Redesigning a nanobody against the MsrB domain of Helicobacter pylori

The target is the MsrB domain of the peptide methionine sulfoxide reductase MsrA/MsrB from Helicobacter pylori.

Target sequence: DEVLKKKLTKLQYEVTQNKHTEKPFENEYYNKEEEGIYVDITTGEPLFSSADKYDSGCGWPSFSKPINKDVVKYEDDESLNRKRIEVLSRIGKAHLGHVFNDGPKELGGLRYCINSAALRFIPL

Starting nanobody, numbered sequentially along the chain: QLQLVESGGGLVQAGGSLRLSCTASGSTIPVGWFRQGPGKEREFVAYIDWSDGAIYYADSVKGRFTISRDNAKNTLYLQMNSLKSEDTAVYYCAAKDFDRPEGLVWGKGTRVTVSS

Every structure and outcome here reflects how a computational model sees the interface, and none comes from an experiment.

Step 1. What does G103N do to the starting nanobody? Result: predicted binding is far weaker. The binder's glycine makes a backbone-to-backbone hydrogen bond with target D55. Asparagine still bonds to that backbone and adds contact with target S56, but binder L104 loses target F25. A side chain here may disturb the local fit.

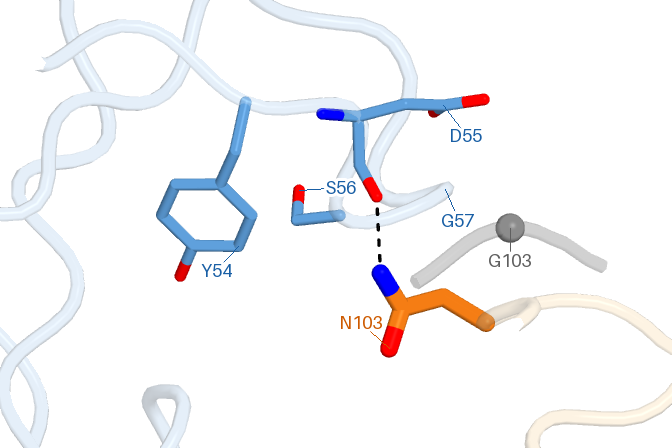
G103N beside target D55 and S56, with the old residue in gray, the new in orange and the target in blue. Only one of the repeated predictions is pictured each time, with dashes for its possible hydrogen bonds; the text goes by what most predictions agree on, which may be fewer bonds.

Step 2. How does Y56F, which removes a hydroxyl, fare? Result: it scores slightly above the start and becomes the parent sequence, the base for further replacements. The ring still rests against target P24 and W60 and now reaches T21. This largely nonpolar patch may prefer a less polar ring.

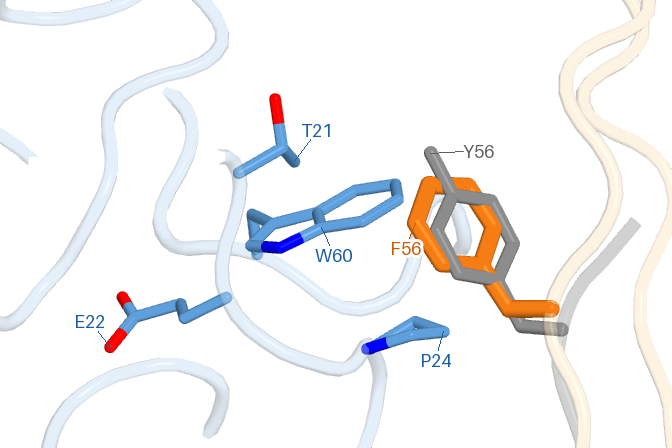
Y56F with target T21, P24 and W60.

Step 3. What about reversing a charge with E102K? Result: predicted binding is about the same, so the parent sequence stays. The glutamate lies against target Y54 and D55, whereas lysine only grazes D55. Those glutamate contacts seem to contribute little overall.

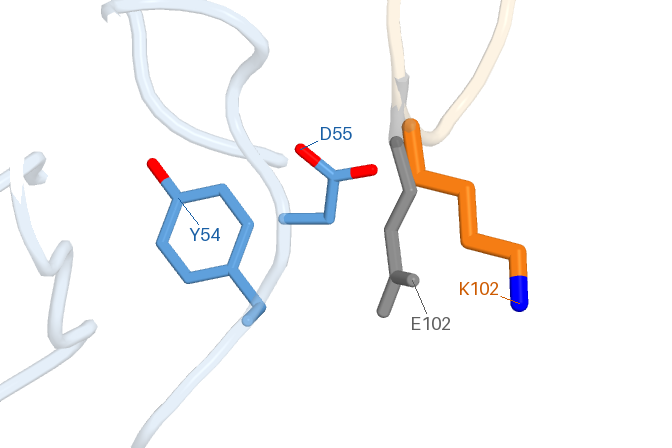
E102K with target Y54 and D55.

Step 4. And arginine at that position, E102R? Result: the predicted effect is neutral, and the replacement is dropped. Arginine meets target P104 and forms a salt bridge with target E106. Meanwhile, binder W50 loses target G57, C58 and its hydrogen bond to target D102, so gains and losses may cancel.

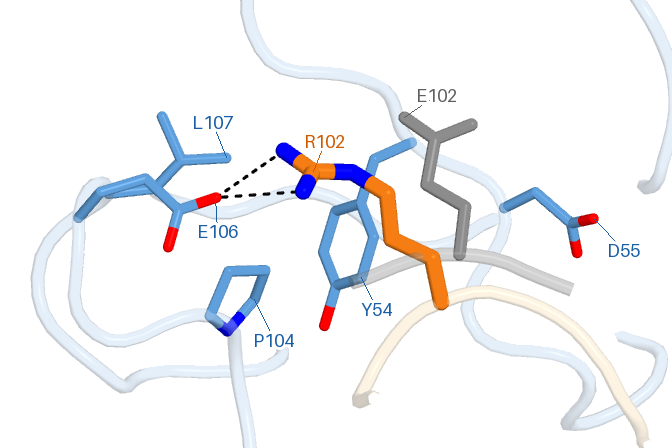
E102R with target Y54, P104 and E106.

Step 5. What happens with G103T? Result: it scores far below the parent sequence. The model cannot place the binder with confidence, so there are no new contacts to interpret. Branched threonine may fit poorly where glycine bonds to the backbone of target D55.

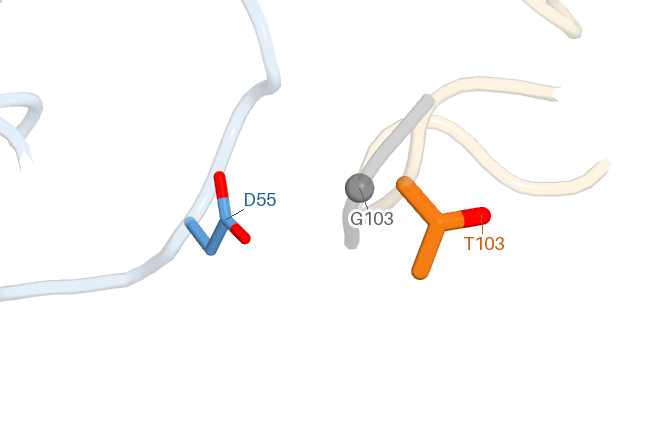
G103T with target D55.

Step 6. What comes of trading a ring for a small branch with Y47V? Result: predicted binding hardly changes, and tyrosine stays. Tyrosine touches target P24, F25, C58 and W60 and hydrogen-bonds to the C58 backbone, while valine merely brushes P24 and F25. Small gains and losses elsewhere do not clearly explain this tolerance.

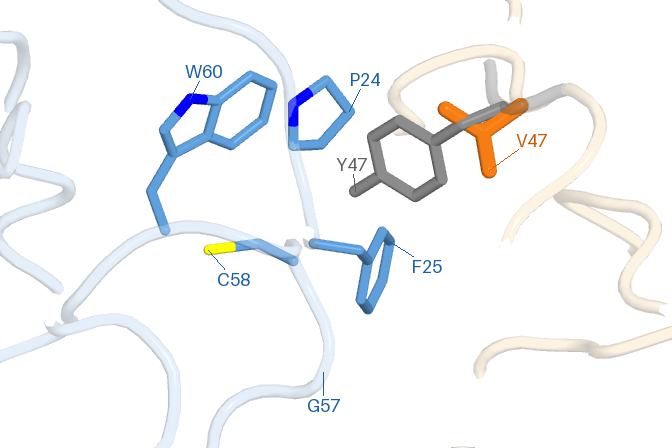
Y47V with target P24, F25, C58 and W60.

Step 7. How does the larger side chain of S51Y do? Result: predicted binding is stronger, and this becomes the parent sequence. Serine touches target F100 and hydrogen-bonds to target R111. Tyrosine gives up that bond but keeps F100, lies against target R82 and R84, and makes hydrogen bonds with R82 and the K83 backbone. Its reach and polar tip probably suit this mix of aromatic and charged neighbors.

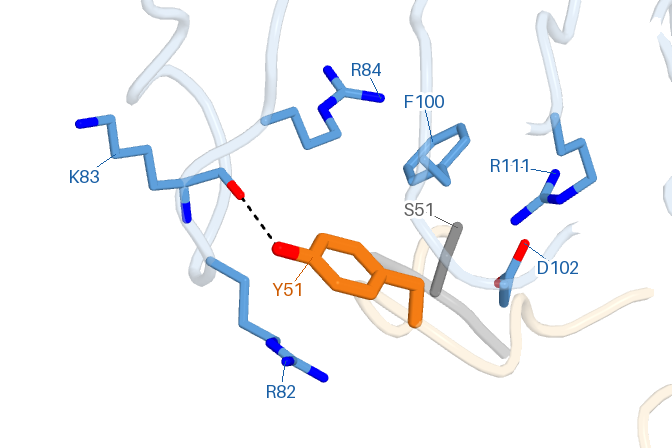
S51Y with target R82, K83, R84 and F100.

Step 8. What does Y47S change? Result: it scores about level with the parent sequence and is not kept. Of the target residues that tyrosine covers, serine retains only a faint contact with P24. As with valine, the loss costs little, suggesting that a well-connected residue can still be dispensable.

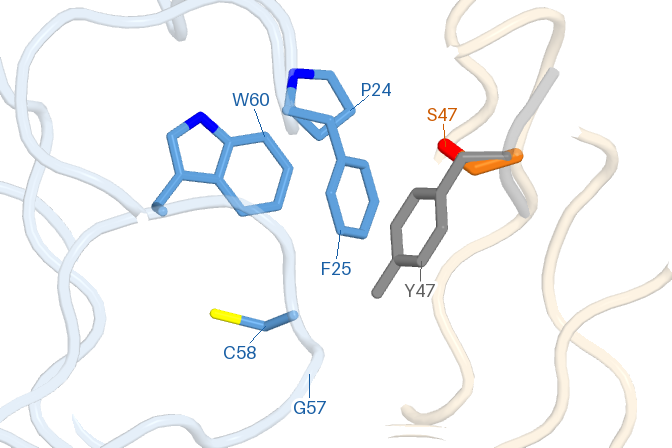
Y47S with target P24, F25, C58 and W60.

Step 9. How does E102R behave now that binder Y51 is present? Result: the predicted effect is again neutral, and glutamate stays. This time arginine only skims target D55 and forms no salt bridge, so its placement appears to vary with the surrounding sequence.

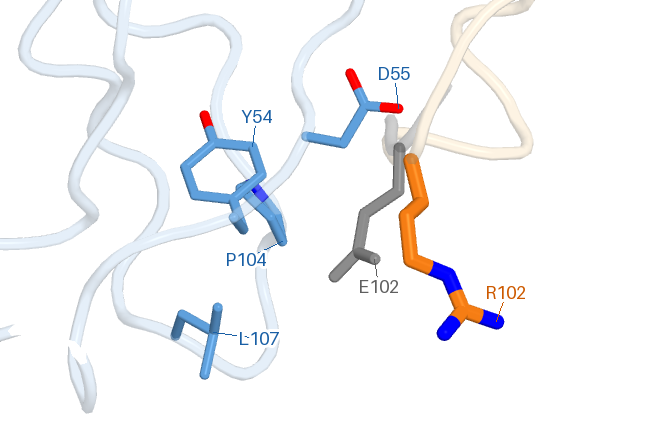
E102R with target Y54, D55 and P104.

Step 10. What about A54S + K96R + P101G + E102R together? Result: the predicted effect is slightly positive, and all four enter the parent sequence. Binder R102 lies against target Y54 and P104 and pairs with target E106. Binder R96 keeps lysine's hydrogen bond to the target S56 backbone and adds one to the target D102 backbone, though it sits near the like charge of target R111. Binder positions 54 and 101 make only glancing contacts before and after. Glycine might help the loop settle, but no single replacement can take the credit.

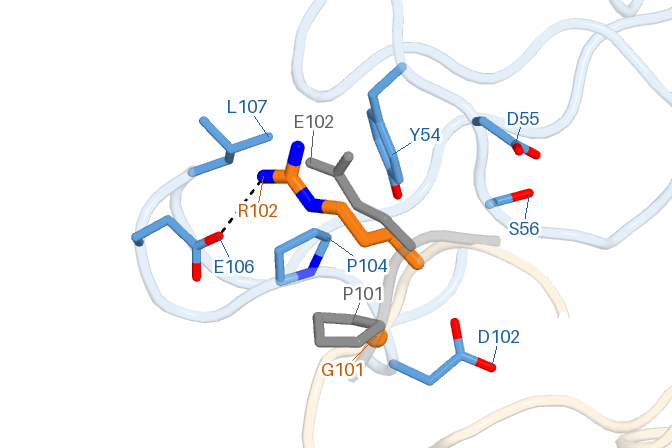
E102R and P101G with target Y54, P104 and E106.

Step 11. How does the aromatic set W50Y + Y51W + F56W + R102Y fare? Result: predicted binding is weaker. Binder W56 and Y102 touch more of the target than their predecessors, but Y102 trades the salt bridge to target E106 for a hydrogen bond. Binder Y50 loses tryptophan's hold on target G57, C58, D102 and R111, and binder W51 loses the bond to the target K83 backbone. Any of these could contribute.

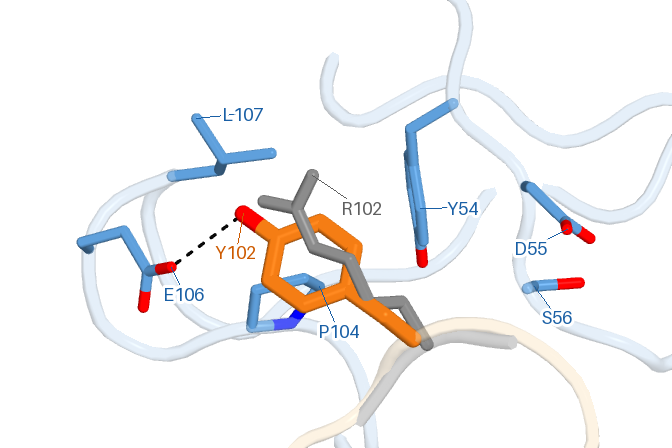
R102Y with target Y54, P104, E106 and L107.

Step 12. What does W50N do alone? Result: it scores below the parent sequence. Tryptophan spans target G57, C58 and R111 and hydrogen-bonds to target D102. Asparagine makes no lasting contact, probably because it is too small to cover that surface.

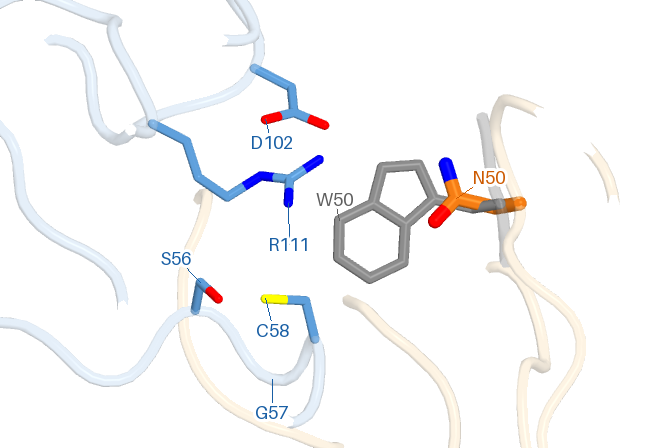
W50N with target G57, C58, D102 and R111.

Step 13. What follows from R100F in the binder? Result: the predicted effect is negative. Arginine only grazes target P104, and phenylalanine finds no stable partner, so direct contacts explain little. Binder R102 does lose contact with target Y54 and P104, which suggests an indirect effect on the loop.

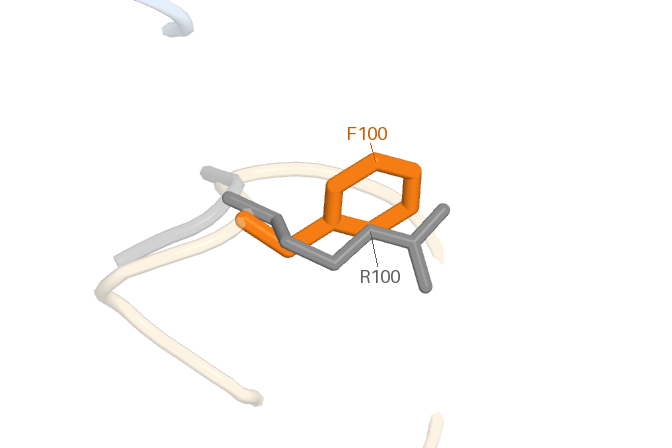
R100F, with no target residue near enough to draw.

Step 14. What if R102L removes a charge? Result: predicted binding weakens. Leucine still touches target Y54 and P104 but cannot form the salt bridge with E106. Binder W50 also loses the same contacts as in step 4, this time with no bridge to target E106 that might offset them.

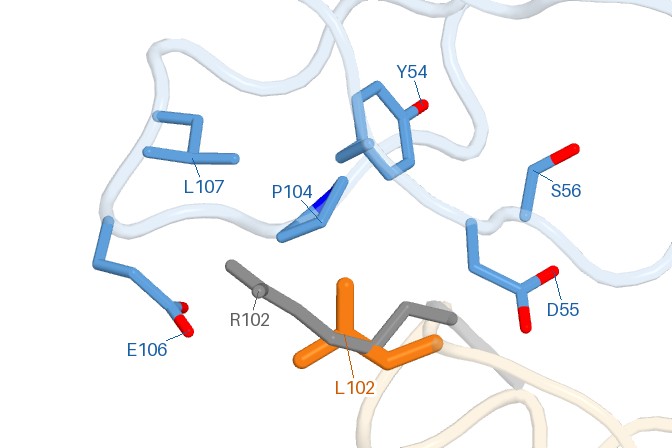
R102L with target Y54, P104 and E106.

Step 15. How does a longer amide, W50Q, compare? Result: it scores far below the parent sequence. Like asparagine, glutamine holds none of tryptophan's contacts. Neighboring binder Y51 also shifts, losing its packing against target R82 and its bond to the K83 backbone, which may explain the larger drop.

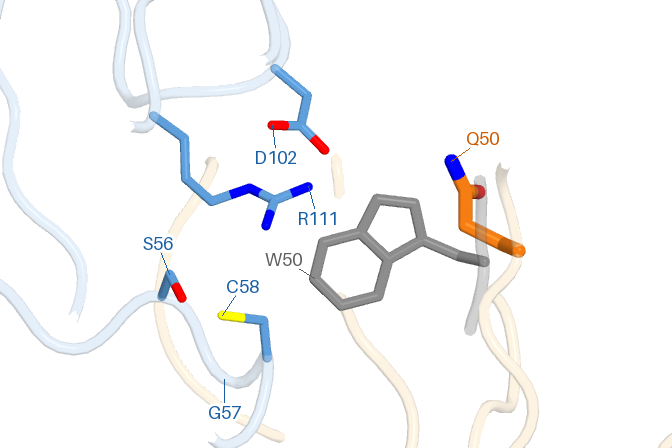
W50Q with target G57, C58, D102 and R111.

Step 16. What is the effect of G103D? Result: predicted binding is weaker. The backbone hydrogen bond to target D55 survives, but two negative side chains now sit close together. Repulsion may contribute, although uncharged asparagine and threonine fare badly too, pointing to glycine's size or flexibility as the shared reason.

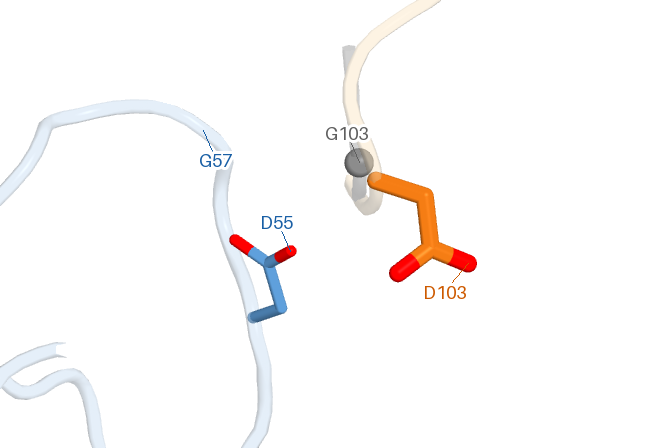
G103D with target D55 and G57.

Step 17. Where does F56T land? Result: the predicted effect is strongly negative. Threonine touches target K23 and P24 but loses T21 and W60, and binder F44 slips off target P24. A small polar side chain apparently cannot replace the ring across this patch.

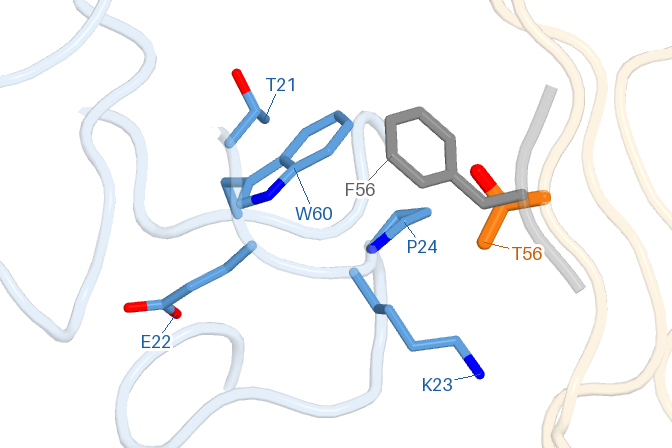
F56T with target T21, K23, P24 and W60.

The best design is the parent sequence from step 10, which carries S51Y + A54S + Y56F + K96R + P101G + E102R. It scores far above the start, and its interface is modelled with confidence.

Final sequence: QLQLVESGGGLVQAGGSLRLSCTASGSTIPVGWFRQGPGKEREFVAYIDWYDGSIFYADSVKGRFTISRDNAKNTLYLQMNSLKSEDTAVYYCAARDFDRGRGLVWGKGTRVTVSS

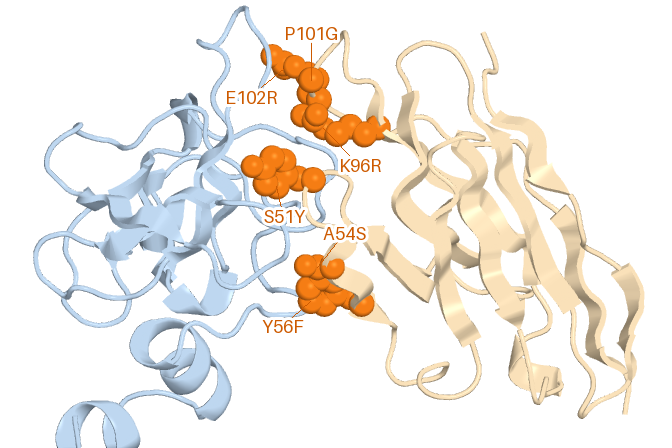
The final complex, with the target in pale blue, the binder in pale orange and side chains that differ from the start as orange spheres.

For this target, the predictions favor aromatic side chains at three binder positions: tryptophan at 50 against target G57, C58 and R111, tyrosine at 51 against target R82, R84 and F100, and phenylalanine at 56 against target T21, P24 and W60. They also favor glycine at binder 103, bonded to the target D55 backbone. Arginine at binder 102, paired with target E106, is preferred to leucine in the final setting, though it brings no gain when introduced alone.

Binder F34, F44 and L104 gather around target F25, while binder D52 and D59 form salt bridges with target R84 and K23, but their importance is untested. Binder position 47 tolerates valine or serine. The predictions argue against amides at binder 50, threonine at 56, phenylalanine at 100, and every side chain tried in place of glycine at 103.